# A nanobody against a nuclear transport factor 2 family protein

The starting design is a nanobody that lies along a helix of its target, a nuclear transport factor 2 family protein from Nocardioides. Every structure and outcome here comes from computation, with nothing measured in an assay.

Target sequence: MEDHRSDIAALESLRWGALLDGDTAALEQLMHDDLAYTHSNGLVDTRTEFLTRLTSGQLRYADIETSDQSIRIHADTTVVTGHAVLTTGSTESRLITPIRYTAVWARTSDGWRHVAWHSSPATV

Starting nanobody: QVQLVESGGGLVQPGGRLRLSCAASGFTSSNYTMQWYRQSPGTERELVAAIYSLNGGTDYGDSVKGRFTISRDNAKTTVYLEMNSLKPEDTATYYCSAIEKPSKYWGRGTQVTVSS

This is the structural model for those sequences.
Amino acid sequence: MEDHRSDIAALESLRWGALLDGDTAALEQLMHDDLAYTHSNGLVDTRTEFLTRLTSGQLRYADIETSDQSIRIHADTTVVTGHAVLTTGSTESRLITPIRYTAVWARTSDGWRHVAWHSSPATV
Amino acid sequence: QVQLVESGGGLVQPGGRLRLSCAASGFTSSNYTMQWYRQSPGTERELVAAIYSLNGGTDYGDSVKGRFTISRDNAKTTVYLEMNSLKPEDTATYYCSAIEKPSKYWGRGTQVTVSS
Repeated sequence: MEDHRSDIAALESLRWGALLDGDTAALEQLMHDDLAYTHSNGLVDTRTEFLTRLTSGQLRYADIETSDQSIRIHADTTVVTGHAVLTTGSTESRLITPIRYTAVWARTSDGWRHVAWHSSPATV
Repeated sequence: QVQLVESGGGLVQPGGRLRLSCAASGFTSSNYTMQWYRQSPGTERELVAAIYSLNGGTDYGDSVKGRFTISRDNAKTTVYLEMNSLKPEDTATYYCSAIEKPSKYWGRGTQVTVSS
């Protein structure tokens, strides 16, 4: 059995890096066309809607800190959970949001694709 | 196009040390993950070490933890594998691998032989 855990860890790191860089071309390649992206405020985006928020400047990631990552492979589905502290917005209007998240990757004929995201604000 | 070239393999005695290098070129961004794999005859290729793009996080295969160290040269697209306390069981072809924008790339490999 091949160990796909390291591939998913790499893809998660690439996804975070692409968010920081605003690299929508990379994100589109990582994301399944059936993606449901639930933000910590409950807003749900399709892949196209999420990428449009980045290209329009409505959403901008200034910093991302991650911790407590867990990768659980179940056949053609991999579930990633963890903690992150997201810094979004402009230099003059920063918003810092600690979250707990679940990211789901699906194996397709062309490799693993990010198919679902759900986060909640982290509380005490 | 991404190209990966390994170097530094060779013959070493048990307990010795060796440093592998992987020179990478052709990436379109700084957002990529580098890995070392190895394969002995008759076995499947196994992960040895990985160094991730975000925050320089690393992972190691269980059989090499504490003996091998992966590192990256921030000024160049070069990744290293420092191998200490080498054992005959470490004899294998070592492959550099990279992941960028979900594509995975492989080098041609370099032979490491641990024998007295």

Numbering is sequential along each chain and follows no antibody scheme. The binder's CDR1 and CDR2 loops cover the target helix from Ala9 to Gly17, with salt bridges nearby from binder Asp59 to target Arg5 and from binder Lys104 to target Asp7. CDR3 also reaches a second helical stretch, at target Ala26, Gln29 and Leu30. Each round edits the best design so far, called the reference, and is compared with it.

## The loops along the helices

Round 1 combines N31K, Y52W and S53M. In CDR1, binder Asn31 hydrogen-bonds to the backbone of target Leu14 and lies against Gly17. In CDR2, Tyr52 covers target Ala9, Ala10 and Ser13, and Ser53 hydrogen-bonds to Ser13. Should these edits be made, predicted recognition of the target deteriorates sharply. The variant cannot be placed reliably. Three larger side chains may crowd the helix, but no single one can be blamed.

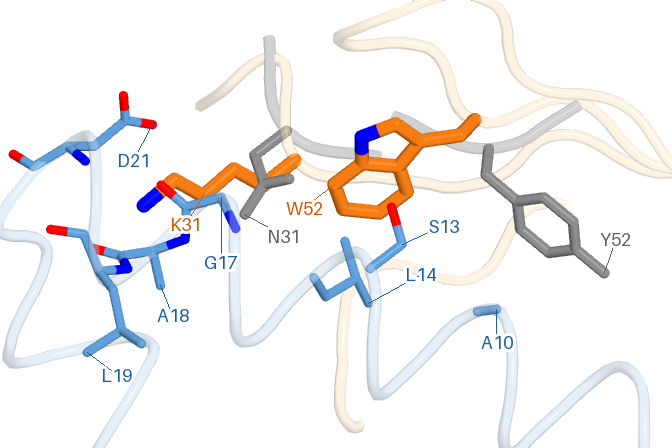
Y52W and N31K laid onto the earlier design's pose near target Ala10, Ser13, Leu14 and Gly17, with old side chains gray, new ones orange and target residues blue. Throughout, dashed lines are the polar contacts of just the one model drawn; a bond that most other predictions lack is treated as absent in the text.

Round 2 makes Y32R, Y52M and P102T. Binder Tyr32 grazes target Leu14, Tyr52 sits as before, and Pro102 in CDR3 rests on target Gln29 and Leu30. In terms of binding, the trio presumably leaves the binder far inferior to the reference. Again no trustworthy pose emerges, so contacts offer no explanation. The starting design remains the reference.

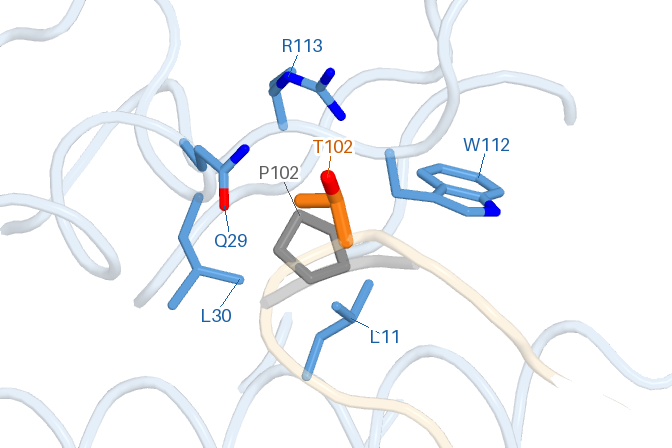
P102T near target Leu11, Gln29 and Leu30.

## CDR3 and the target's Asp7 to Leu30

Round 3 tries P102A alone, opening the proline ring that meets target Gln29 and Leu30. The model's output is improved binding, and Ala102 is carried forward. Alanine keeps both contacts, while binder framework residue Tyr37 gains a hydrogen bond to target Asp7. Freeing the backbone from proline's constraint may let the loop settle more comfortably.

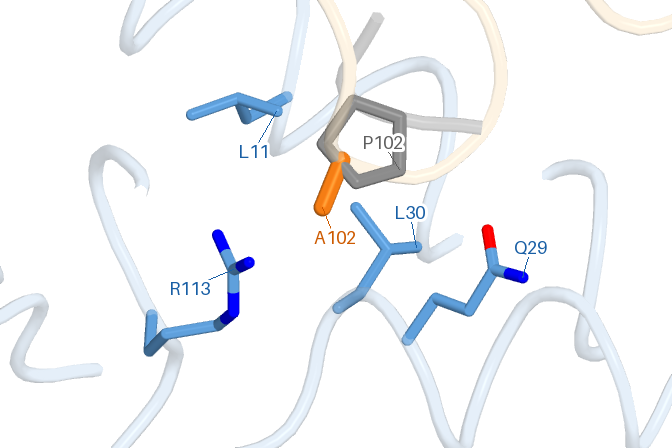
P102A beside target Gln29 and Leu30.

Round 4 makes I99W in CDR3, where binder Ile99 touches target Asp7 and Leu14. With this edit, affinity is predicted to increase greatly, and Trp99 joins the reference. The indole keeps both contacts and adds target Ala10 and Leu11, while binder Tyr37 switches its hydrogen bond to target Ser6. Binder Gln35 loses its own bond to Ser6. A broad ring spanning two helical turns probably buries enough nonpolar surface to outweigh that loss.

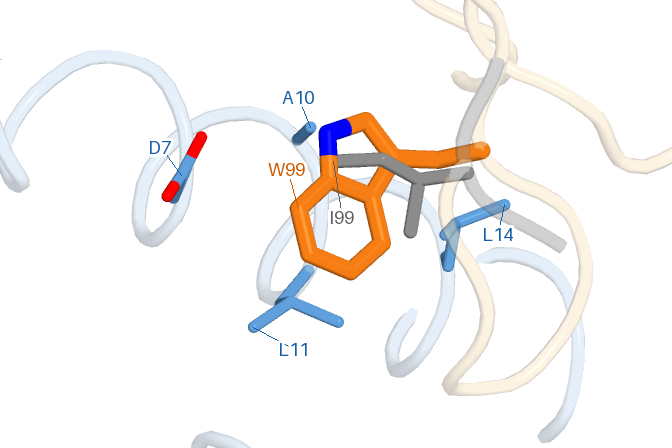
I99W against target Asp7, Ala10, Leu11 and Leu14.

Round 5 tests K101R at a CDR3 lysine that leans on target Ala26 and Gln29. The predicted verdict on binding is steady, so lysine stays. Arginine keeps those contacts, adds target Ala25 and forms a salt bridge with Asp23. An exposed charge pair may gain little over the same charges surrounded by water.

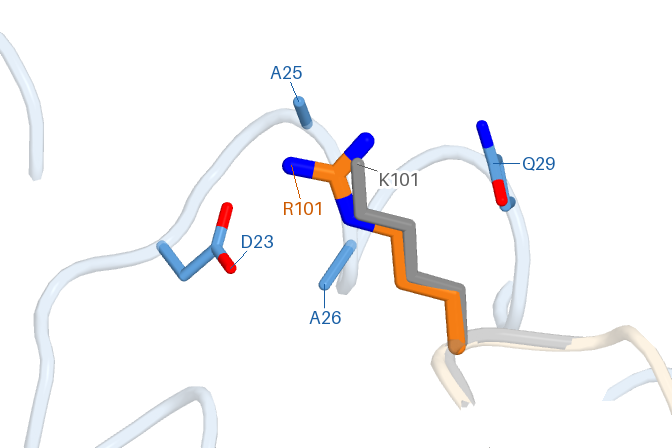
K101R near target Asp23, Ala25, Ala26 and Gln29.

Round 6 makes W99L, replacing the binder ring that spans target Asp7, Ala10, Leu11 and Leu14. Should leucine take its place, modelled recognition deteriorates, and tryptophan is retained. Leucine only brushes those four residues, and binder Ala102 loses target Leu30. Being hydrophobic seems insufficient here, since neither leucine nor the original isoleucine covers the patch as tryptophan does.

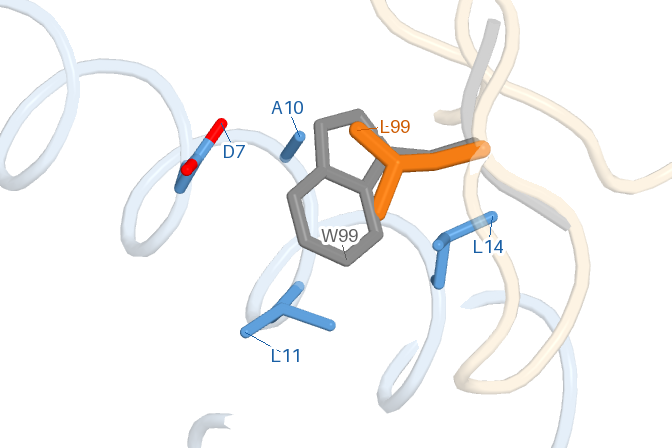
W99L facing target Asp7, Ala10, Leu11 and Leu14.

Round 7 applies K104N to the CDR3 lysine paired with target Asp7. For binding, this presumably puts the variant on par with the reference, and it is not adopted. Asparagine makes no lasting contact, and binder Trp99 loses target Leu14. The salt bridge appears to contribute little, while the contacts do not explain why the second loss is tolerated.

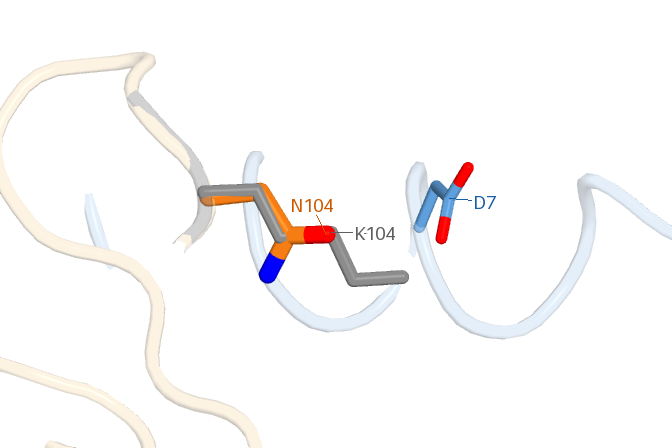
K104N near target Asp7.

Round 8 tries K104R at the same binder partner of target Asp7. The model returns essentially unaltered binding, so lysine stays for now. Arginine preserves the salt bridge, as its positive charge allows. Binder Ser53 and Leu54 each lose a hydrogen bond to target Ser13, with no evident net cost.

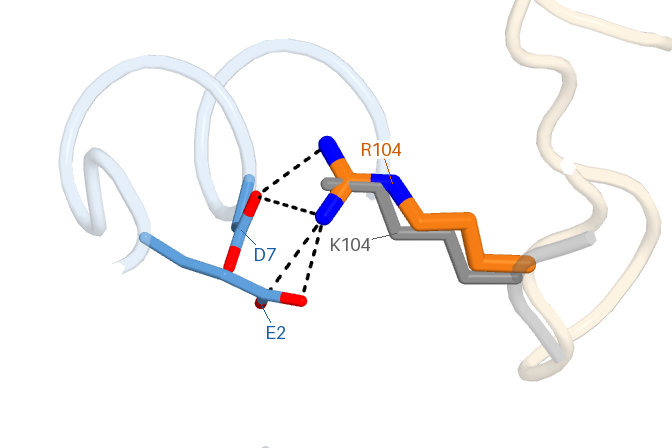
K104R with target Glu2 and Asp7.

## The helix face and the neighbouring strand

Round 9 combines T33V, L54F and K104R. Binder Thr33 in CDR1 touches target Ala10, Leu54 in CDR2 touches target Trp16, and Lys104 pairs with target Asp7. With these edits, affinity is expected to increase, and all three enter the reference.

Binder Val33 now reaches target Leu14 as well as Ala10. Phe54 spreads across target Trp16, Gly17 and Leu20 to Ile64 and Thr66 on a strand, while Arg104 keeps the salt bridge. Since K104R alone changed little, wider nonpolar contact at 33, 54 or both is the likely cause.

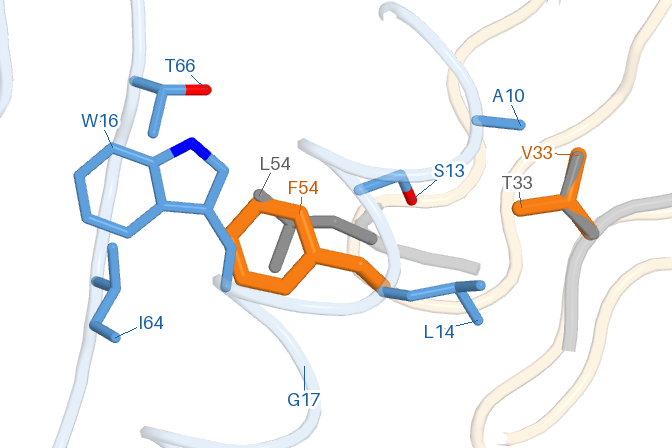
L54F and T33V among target Ala10, Leu14, Trp16, Gly17, Ile64 and Thr66.

Round 10 makes F54Y, adding a hydroxyl to the binder ring between target Trp16, Leu20 and the strand. The computed binding verdict is steady, and phenylalanine stays. Tyrosine keeps the helix contacts, adds target Ser13 and hydrogen-bonds to Thr66, but no longer rests on Ile64. The polar gain may simply balance the nonpolar loss.

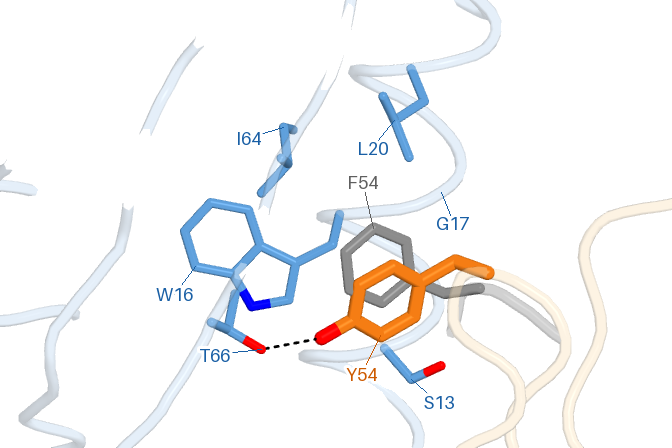
F54Y near target Trp16, Leu20, Ile64 and Thr66.

Round 11 makes W99I, E100H and S103T in CDR3. Binder Trp99 covers target Asp7, Ala10, Leu11 and Leu14, Glu100 skims Leu14, and Ser103 has no stable contact. Should all three be made, predicted recognition deteriorates sharply, so they are dropped. Isoleucine holds only Leu14, and neither His100 nor Thr103 engages the target. Round 4 makes the missing tryptophan the main suspect, though the other edits may contribute.

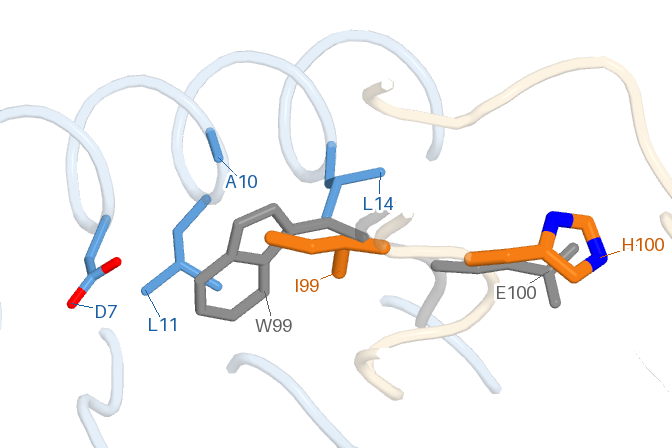
W99I and E100H near target Asp7, Ala10, Leu11 and Leu14.

Round 12 tests V33S, where binder Val33 meets target Ala10 and Leu14. In terms of binding, serine presumably makes the binder far inferior to the reference, and valine stays. Serine touches only Ala10, and binder Trp99 also loses Leu14. Valine probably completes a nonpolar cluster with the tryptophan that a small polar side chain cannot sustain.

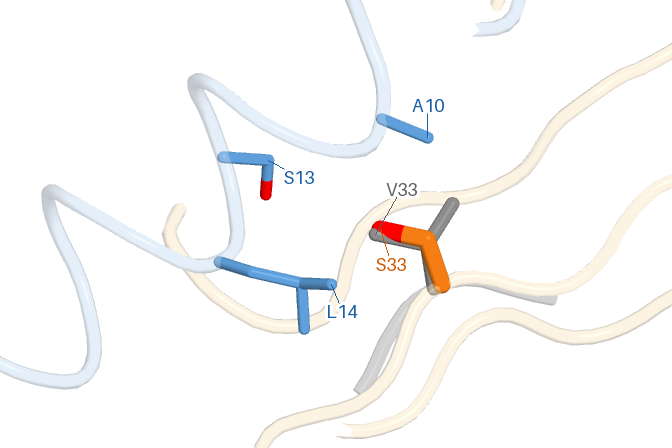
V33S beside target Ala10, Ser13 and Leu14.

Round 13 makes N55K in CDR2, at a binder asparagine that only just reaches target Thr66. The model's output is binding much as before, so the edit is left behind. Lysine forms salt bridges with target Asp63 and Glu65 and a hydrogen bond to the backbone of Ile64. As in round 5, the cost of shedding water may cancel the benefit.

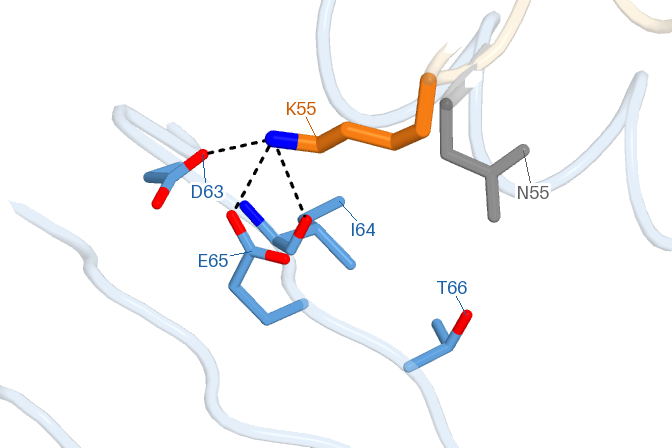
N55K along target Asp63, Ile64, Glu65 and Thr66.

Round 14 tries N31F, replacing the binder side chain that bonds to the backbone of target Leu14 and touches Gly17. In this event, predicted affinity stays about the same, and asparagine is kept. Phenylalanine gives up Leu14 and lies on target Gly17, Leu20 and Asp21, while binder Lys101 pairs with target Asp23. These contacts seem a fair exchange, which shows that the position can accept bulk.

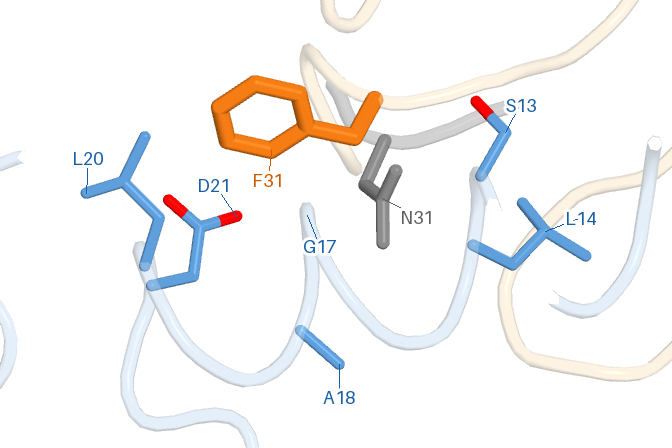
N31F near target Leu14, Gly17, Leu20 and Asp21.

Round 15 combines S30Y, V33S and F54K. Binder Ser30 brushes target Asp21, Val33 meets Ala10 and Leu14, and Phe54 bridges the target's helix and strand. The predicted verdict is much worsened binding, and the reference stands.

Binder Tyr30 finds no steady partner, and Ser33 hydrogen-bonds to target Ser13 but loses Leu14, as does Trp99. Lys54 pairs with target Asp21 and, of the ring's contacts, keeps only Gly17. Trading nonpolar contact for polar bonds probably hurts, but V33S alone already caused a large drop, so the other edits cannot be judged separately.

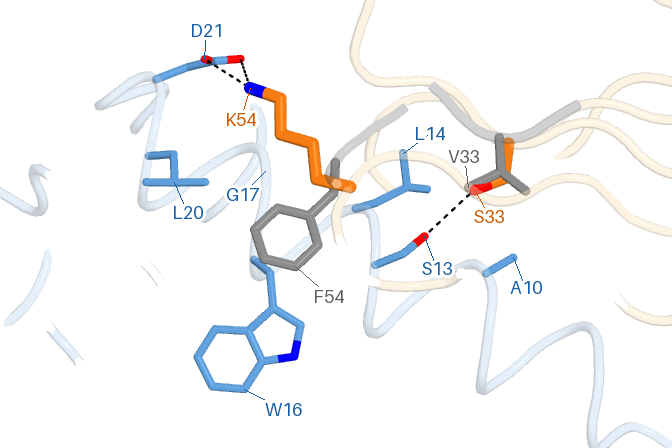
F54K and V33S near target Ala10, Ser13, Leu14, Trp16 and Asp21.

## Around the target's Asp7, Ala9 and Ser13

Round 16 makes Y52T, where the binder's ring lies over target Ala9 and Ser13. Should threonine replace it, computed recognition deteriorates, so tyrosine stays. Threonine loses Ala9 and hardly reaches Ser13. These small target residues probably leave a shallow surface that a short side chain cannot cover.

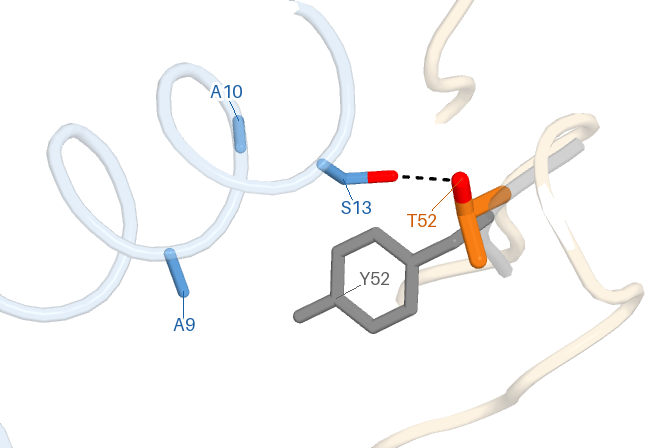
Y52T facing target Ala9, Ala10 and Ser13.

Round 17 makes Y52L, F54L and R104Q. The binder's two rings cover target Ala9 and Ser13 and the patch around Trp16, while Arg104 pairs with target Asp7. For binding, the combination is presumably inferior to the reference, and it is set aside. Binder Leu52 retains only Ser13, Leu54 keeps Trp16 and gains a backbone hydrogen bond to Ser13, and Gln104 merely grazes Asp7. Given round 7, reduced aromatic coverage is a likelier cause than the lost charge.

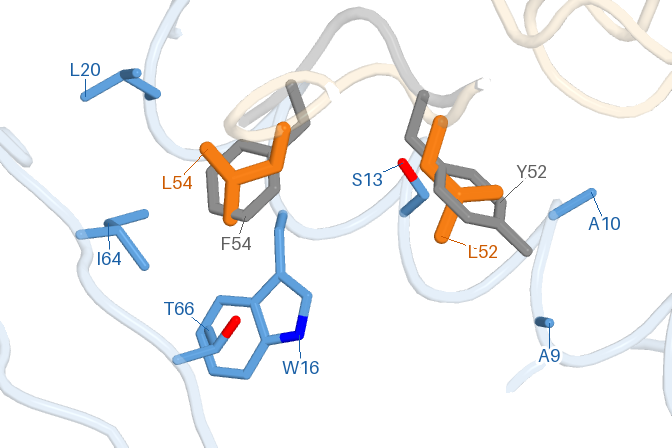
F54L and Y52L near target Ala9, Ser13, Trp16, Leu20 and Ile64.

Round 18 tests V33Y, again at the binder valine against target Ala10 and Leu14. The model returns severely impaired binding, and valine remains. Tyrosine touches only Ala10. Binder Asn31 also leaves target Leu14, and framework Leu47 loses target Ser6, although CDR1 finds new hydrogen bonds farther along the target. The ring probably displaces the binder; together with round 12, this suggests a site with a narrow size preference.

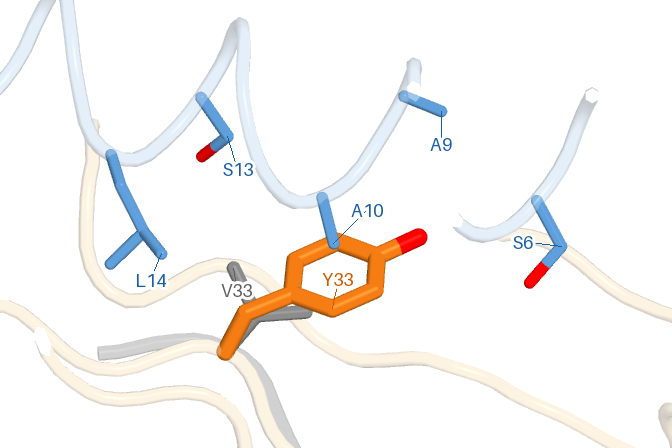
V33Y near target Ser6, Ala10, Ser13 and Leu14.

Round 19 makes R104I, removing the binder charge paired with target Asp7. With this edit, affinity is expected to stay roughly level, and arginine is kept. Isoleucine makes no persistent contact, and binder Tyr52 loses target Ala9. As with asparagine at this position, the salt bridge appears dispensable.

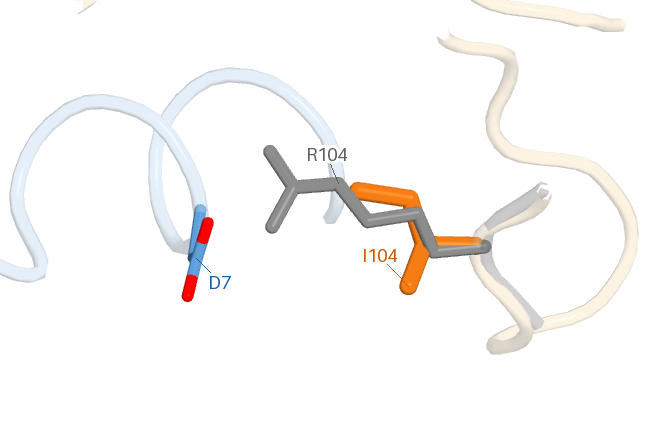
R104I near target Asp7.

## What this target wants

The best design is the one from round 9, carrying T33V, L54F, I99W, P102A and K104R. Its interface is modelled with confidence, and it is predicted to bind far better than the start.

Final nanobody: QVQLVESGGGLVQPGGRLRLSCAASGFTSSNYVMQWYRQSPGTERELVAAIYSFNGGTDYGDSVKGRFTISRDNAKTTVYLEMNSLKPEDTATYYCSAWEKASRYWGRGTQVTVSS

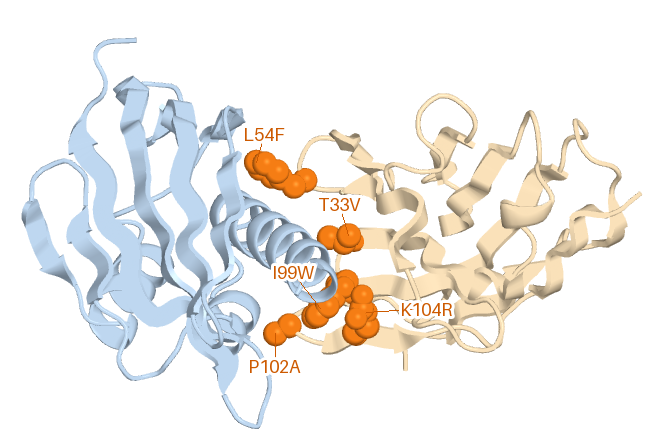
The whole final complex, with the target pale blue, the binder pale orange and the side chains that differ from the start as orange spheres.

The predictions favor close nonpolar coverage of the target helix. Binder position 99 does best with tryptophan across target Asp7, Ala10, Leu11 and Leu14, and position 33 with compact valine against Ala10 and Leu14. Tyrosine suits binder position 52, over target Ala9 and Ser13. Phenylalanine and tyrosine serve about equally at binder position 54, beside target Trp16 and Leu20, though their advantage over leucine is never isolated. At binder position 102, alanine is preferred to proline against target Gln29 and Leu30.

Binder positions 31, 55, 101 and 104 tolerate the single edits tried, and neither adding salt bridges at the rim nor removing the one to target Asp7 shifts predicted binding appreciably. The changes to avoid, on these predictions, are replacing the binder's rings at 52 or 99 with smaller side chains and putting either small polar serine or bulky tyrosine at 33.